Side-chain substitutions in a nanobody designed against a SPOR domain-containing protein

The target is a SPOR domain-containing protein from Stutzerimonas balearica: APAPAPQASPAPTVTVAPRPVAAPSRDSTVSSAAQSWYSQQPGSRYLVQVVGTRAEKNAKALVQEYGGEFRYFVKNHQGKPLYVVTYGSFASRAQAVDAVKELPAKLQAGKPWVRSFSSVQGEIRSAQ

The starting nanobody, numbered sequentially rather than by an antibody scheme, is: EVQLVESGGGLVQAGGSLRLSCVASGITVSESQLAWYRQPPGNERDWVATIRDDNTFYADSVKGRFTVSRDNAKNTLYLQMNSLEPEDTATYYCWDFFDFIWGQGTLVTVSS

Co-folded model of the target and the binder:
Amino acid sequence: APAPAPQASPAPTVTVAPRPVAAPSRDSTVSSAAQSWYSQQPGSRYLVQVVGTRAEKNAKALVQEYGGEFRYFVKNHQGKPLYVVTYGSFASRAQAVDAVKELPAKLQAGKPWVRSFSSVQGEIRSAQ
Amino acid sequence: EVQLVESGGGLVQAGGSLRLSCVASGITVSESQLAWYRQPPGNERDWVATIRDDNTFYADSVKGRFTVSRDNAKNTLYLQMNSLEPEDTATYYCWDFFDFIWGQGTLVTVSS
Repeated sequence: APAPAPQASPAPTVTVAPRPVAAPSRDSTVSSAAQSWYSQQPGSRYLVQVVGTRAEKNAKALVQEYGGEFRYFVKNHQGKPLYVVTYGSFASRAQAVDAVKELPAKLQAGKPWVRSFSSVQGEIRSAQ
Repeated sequence: EVQLVESGGGLVQAGGSLRLSCVASGITVSESQLAWYRQPPGNERDWVATIRDDNTFYADSVKGRFTVSRDNAKNTLYLQMNSLEPEDTATYYCWDFFDFIWGQGTLVTVSS
């Protein structure tokens, strides 16, 4: 499996107008850079959804353990955050399906499955 | 705090059936992704079955014999095991993917 991915960057200071924003480096800003990566992918590409978890630390640990092309984003799942670990970015659905077969055996129990980036991008926007 | 408690294990003859239960607290089973694993004596823990939303998935070795389901009113995950074989002997655990929590296990012994 690939090496773990690095942690997300910290948030800058927020100051000025009395709120709408003042959410500096939340401990779950969740890799603002990592979520930007998802938004920058063409929506017609595909990825593999590996597993969801309610605790960001679990998603971070998984990404750190396997590294490489593993990343995670946060979505709203029934009113609460769910951190979704994904693998890769593929030009076709068939390529993503093949990639599922190559995932480490421990991850197969969660029944990884193929999703479009457009679908993931919608979930990221809805969680903001 | 999330807890998963398995029950229903025991001694059964080959060809028999058992139903295992995994009662959850601290979570709602319909809002999580849950699985059954088993650990045969002296071996590593093997995946058995997963329930995700309304979909169920099974290891090849148990397809057609085992059925995973849940009862939302009782907040319980079930594993119905039919046509049991001696190689099904193991401690069975439920697992919560969303919370990374194991239950404590329930022993199933299938005698020939």

All structures and binding outcomes here are computed predictions, not measurements.

The first mutant is Q33D, in CDR1, and the model suggests that it leaves affinity about where it was. Q33 hydrogen-bonds to the backbone of target G110, whereas aspartate makes no steady contact. The binder shifts and its S32 gains a hydrogen bond to target R54, perhaps offsetting the loss. Q33 stays.

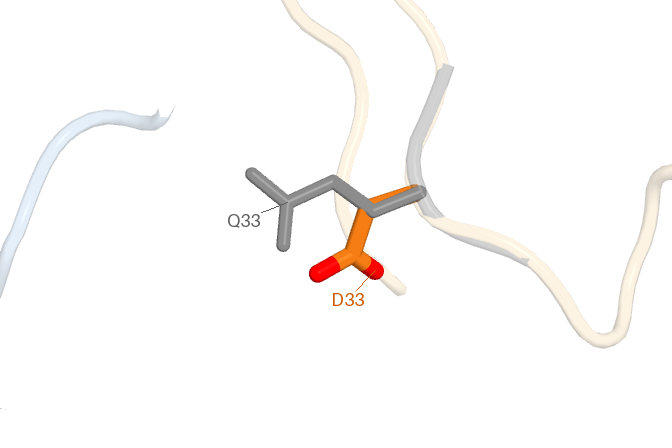
Q33D, with the old binder overlaid on the new pose, has the old side chain in gray, the new in orange, and no target residues (blue in close-ups) near enough to draw. Here and below, any dashes link polar atoms that lie close in one sampled model; the text counts only contacts that most of the models share.

F100G, in CDR3, is predicted to bind more weakly than the best design so far, still the starting sequence. The phenylalanine rests against target T53, N58 and L62. Glycine removes that packing surface and may loosen the loop, and the mutant cannot be placed reliably.

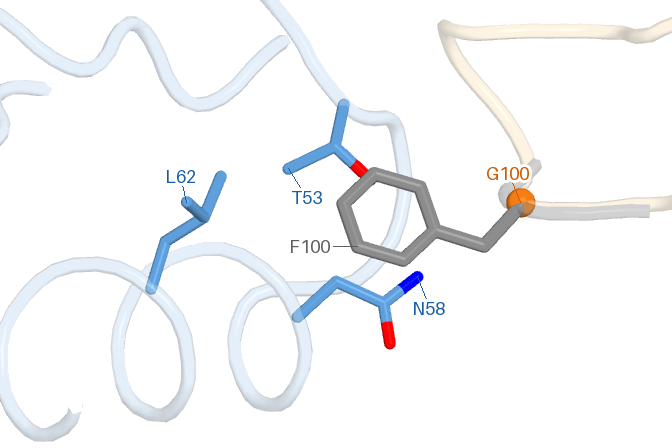
F100G is overlaid on the earlier pose beside target T53, N58 and L62.

The modeling suggests that D99T, also in CDR3, loosens binding. D99 lies against target R54 and forms a salt bridge with it. Neutral threonine cannot pair charges with arginine, which may be why no convincing complex emerges.

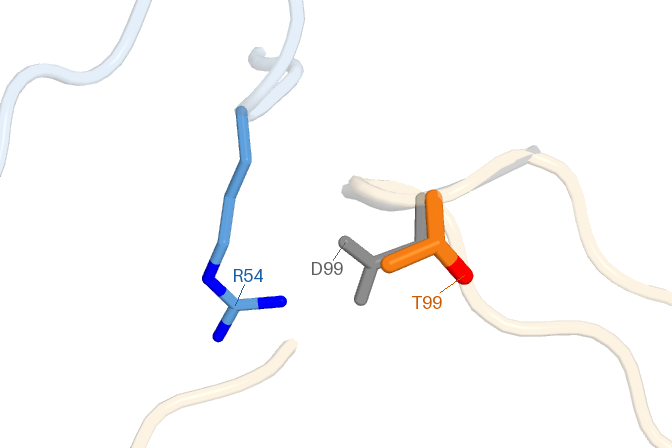
D99T is overlaid on the earlier pose beside target R54.

The binder bearing F97L+F98Y underperforms in the prediction, with an uncertain binding mode. In CDR3, F97 packs against target V51, A109 and G110. F98 touches target G52, R54, H77 and L82, while its backbone hydrogen-bonds to T53 and R54. Losing one ring or adding a hydroxyl to the other could spoil the fit, but we cannot tell which.

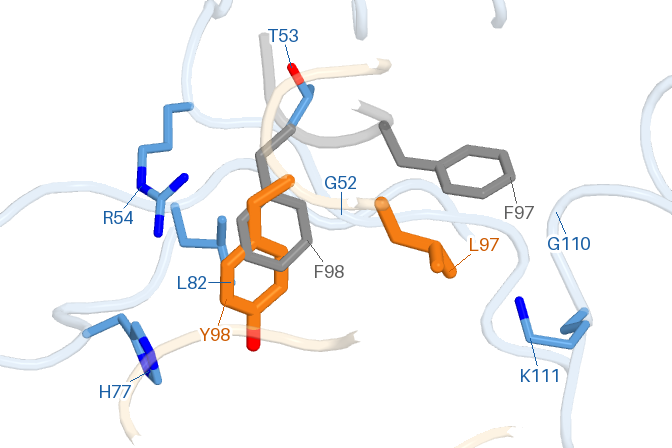
F97L+F98Y appears with target G52, T53, R54, H77, L82, G110 and K111.

The model suggests that T50S+F98I lowers affinity, and it finds no dependable pose. T50, in CDR2, hydrogen-bonds to the backbone of target A109. Serine keeps a hydroxyl but loses a methyl, while isoleucine replaces the flat ring at 98 with a branched chain. Either could be responsible.

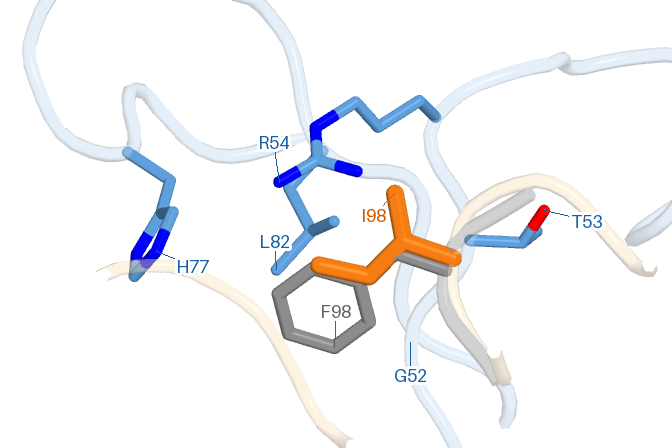
F98I is overlaid on the earlier pose beside target G52, T53, R54, H77 and L82.

Against the best design so far, F57D in CDR2 is computed to be weaker, and its placement is unclear. F57 packs against target K111. Aspartate might seem a natural partner, but lysine also has a long hydrocarbon stem, which a ring probably covers better than a short acid does.

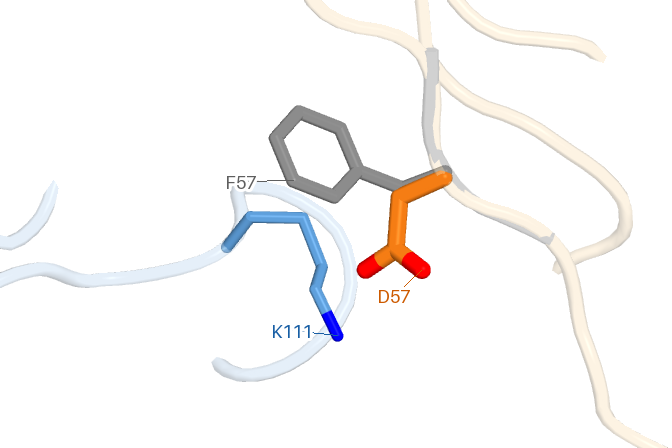
F57D is overlaid on the earlier pose beside target K111.

D99A loosens predicted binding and leaves the complex ill-defined. Like threonine, alanine gives up the salt bridge to target R54. Failure with both a polar and a small nonpolar replacement points to the missing charge.

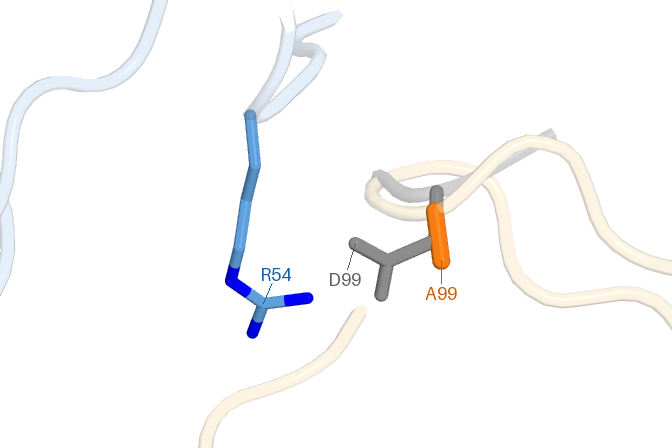
D99A is overlaid on the earlier pose beside target R54.

The binder bearing F100V is predicted to underperform, again without a reliable pose. Valine is hydrophobic but probably too short to span target T53, N58 and L62. Taken with glycine, it suggests that this position needs a large side chain.

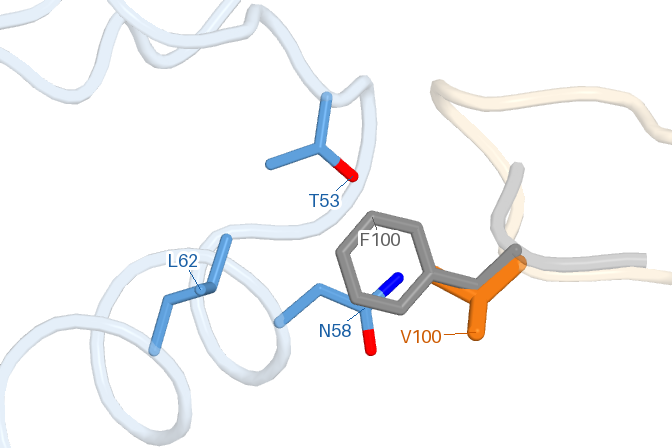
F100V is overlaid on the earlier pose beside target T53, N58 and L62.

The model suggests that S32R, in CDR1, lowers affinity. The serine only grazes target R54. Arginine would put a bulky positive group beside another, and repulsion or crowding may explain why the binder finds no clear seat.

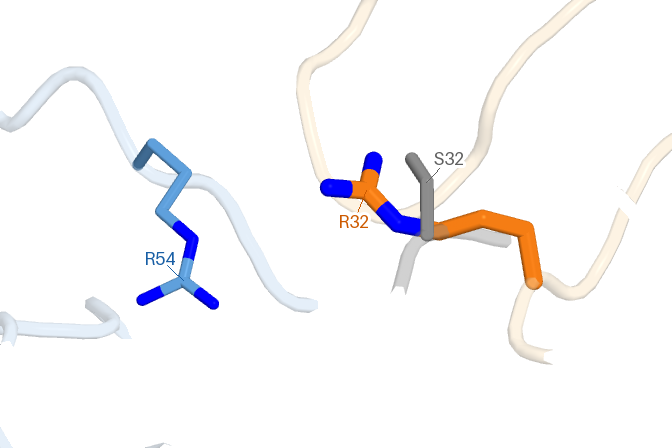
S32R appears with target R54.

S32D is predicted to bind more strongly than the best design so far. The glancing contact becomes a salt bridge with target R54, so opposite charges plausibly account for the two results here. The pose shifts and binder E31 loses its backbone hydrogen bond to R54, but the balance is favorable. S32D is carried forward.

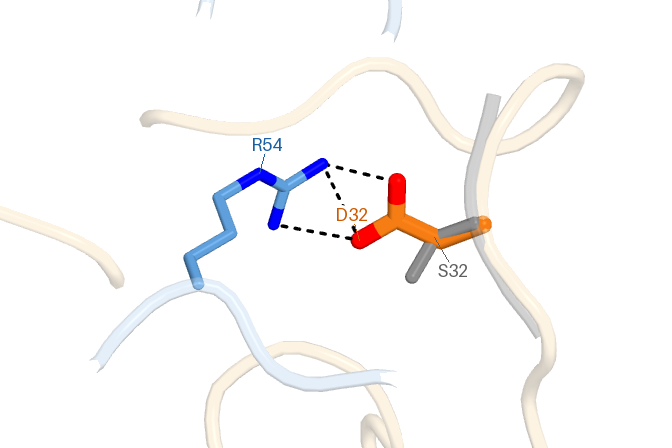
S32D is shown with target R54, the old binder overlaid on the new pose.

On this new background, the modeling suggests that F97H+D99S loosens binding greatly, leaving no credible arrangement. Histidine brings a polar ring to the nonpolar patch of target V51, A109 and G110, and serine removes a salt bridge to target R54. This pair alone cannot divide the blame.

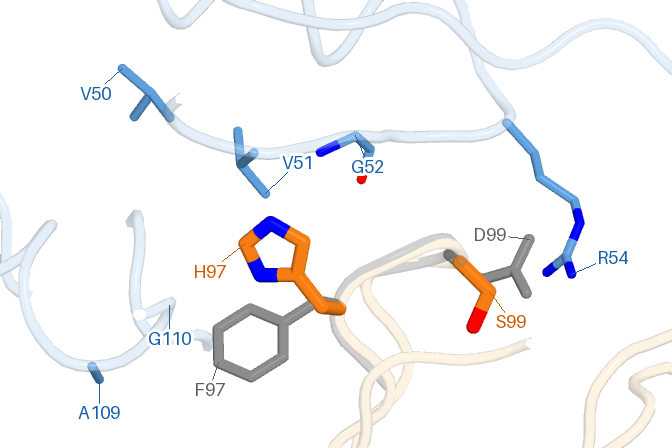
F97H+D99S is overlaid on the earlier pose beside target V50, V51, G52, R54, A109 and G110.

The binder bearing Q33D, now alongside D32, is predicted to perform like the best design so far. Again the hydrogen bond to target G110 disappears, the aspartate finds no steady partner, and the pose moves. That bond seems dispensable, but without a gain the substitution is not kept.

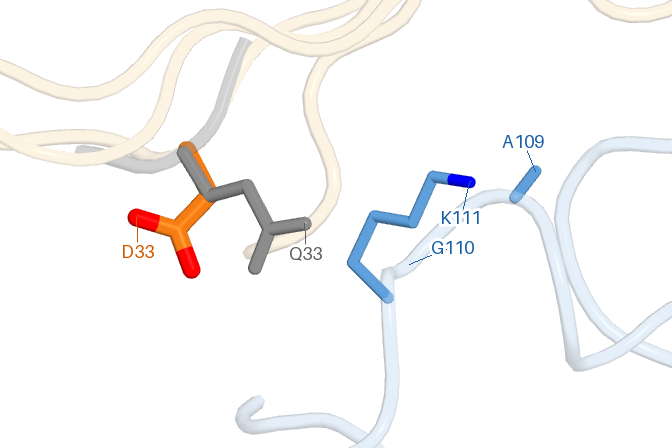
Q33D appears with target A109, G110 and K111.

The model suggests that D99S alone leaves affinity far lower, with the binder's position unresolved. Losing this salt bridge to target R54 is thus probably enough to explain the result for F97H+D99S. The acid at binder position 32 apparently cannot stand in for D99.

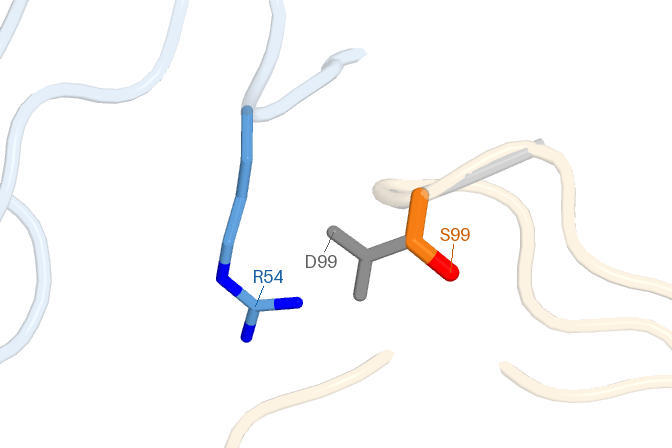
D99S is overlaid on the earlier pose beside target R54.

D54E+F57W, both in CDR2, is computed to be stronger than the best design so far. Binder residue 54 makes no steady contact as either acid. Tryptophan keeps the packing on target K111, and the pose shifts. A broader ring may cover the lysine better, consistent with the F57D result, but neither substitution is tested alone. Both are carried forward.

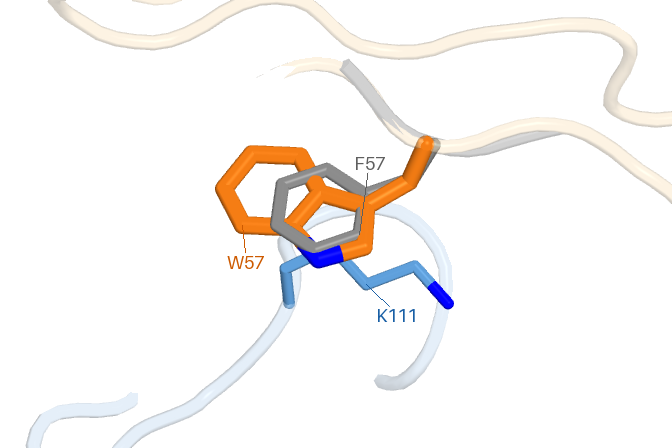
F57W appears with target K111.

The modeling suggests that F97N loosens binding sharply, and no trustworthy pose results. By now F97 touches target A8 as well as V51, A109 and G110. A small polar amide is probably a poor match for this nonpolar surface, and here the cost belongs to position 97 alone.

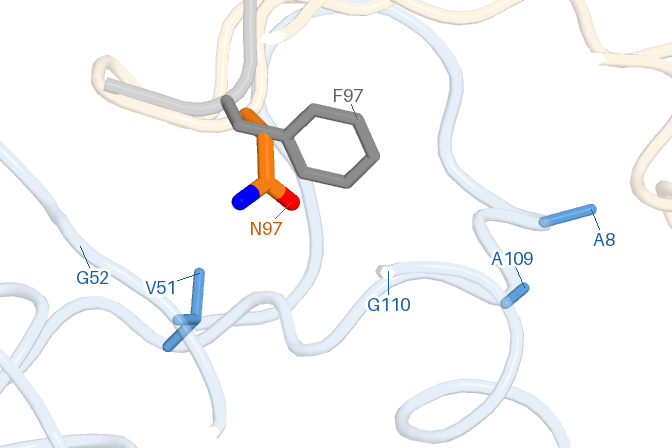
F97N appears with target A8, V51, G52, A109 and G110.

The binder bearing R52F, in CDR2, is predicted to underperform by a wide margin and cannot be positioned with confidence. Its original arginine hydrogen-bonds to the backbone of target G110 and K111. Phenylalanine has no side-chain donors, so those bonds are presumably lost.

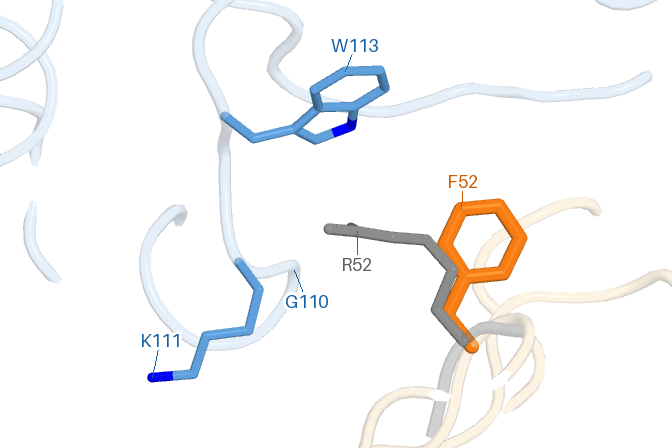
R52F is overlaid on the earlier pose beside target G110, K111 and W113.

The model suggests that R52M+F98N leaves affinity far lower, with no settled complex. Methionine is long and flexible like arginine but cannot donate hydrogen bonds to target G110 and K111. Asparagine gives up the ring that lies against target G52, R54, H77 and L82. Both losses could contribute.

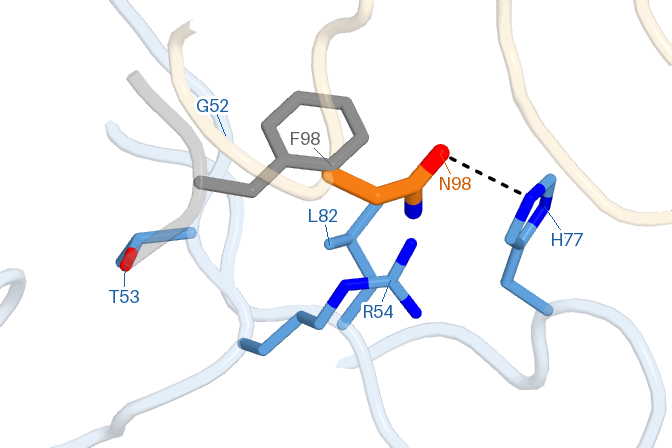
F98N appears with target G52, T53, R54, H77 and L82.

Q33D, now added to S32D+D54E+F57W, is predicted to bind more strongly than the best design so far and is kept. Once more the bond to target G110 goes, aspartate gains no steady contact, and the pose shifts. Binder F98 also loses touch with target H77. These contacts do not explain the gain, but the earlier neutral results suggest that it depends on the background.

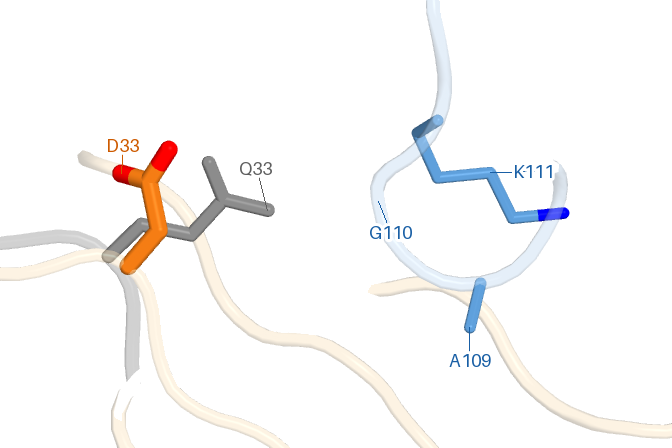
Q33D appears with target A109, G110 and K111.

The modeled complex suggests that D32E loosens binding, so D32 stays. Glutamate still forms the salt bridge with target R54, but the pose shifts. Its extra methylene may force a less comfortable geometry or cost more flexibility on binding. The right charge alone seems insufficient.

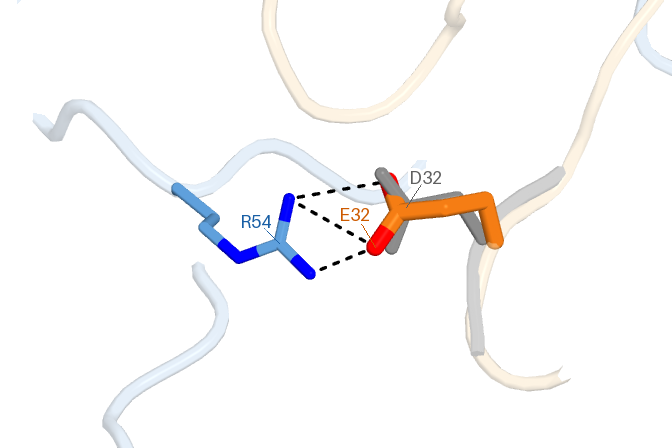
D32E appears with target R54.

The best design overall carries S32D+Q33D+D54E+F57W. It is predicted to bind far better than the start, although its modeled interface is only moderately confident. Its sequence is: EVQLVESGGGLVQAGGSLRLSCVASGITVSEDDLAWYRQPPGNERDWVATIRDENTWYADSVKGRFTVSRDNAKNTLYLQMNSLEPEDTATYYCWDFFDFIWGQGTLVTVSS

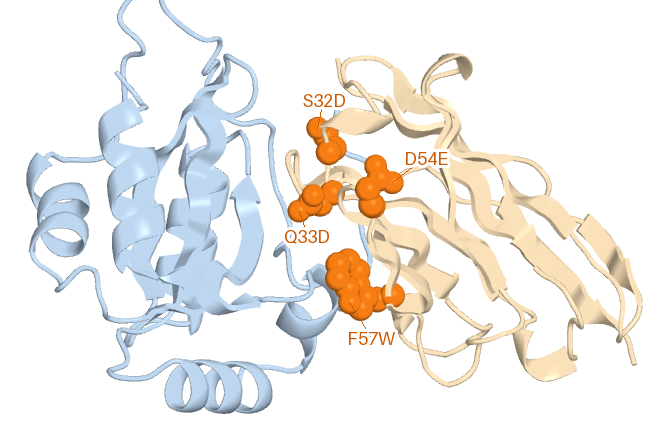
The whole final complex shows the target in pale blue, the binder in pale orange, and side chains that differ from the start as orange spheres.

The predictions favor acidic side chains around target R54, which in the final model forms salt bridges with binder D32, D99 and the unchanged D96. Aspartate is preferred at 32, over both the longer glutamate and the neutral serine. Arginine at 32 and neutral residues at 99 are best avoided.

They also favor keeping the phenylalanines of CDR3. F97 covers target V51, A109 and G110, while F100 covers T53, N58 and L62, and shrinking either is predicted to cost affinity. F98 packs on target G52, R54 and L82 and makes backbone hydrogen bonds to T53 and R54. Every mutant altering it fares worse, though always with a second substitution present.

Around target A109 to K111, the models favor hydrogen bonds to the backbone from binder R52 and, less certainly, T50, with aromatic packing from W57 and the untested framework residue W47. Nonpolar replacements at 52 and a short acid at 57 are disfavored. Glutamine at 33 appears expendable, with aspartate helping only on the latest background.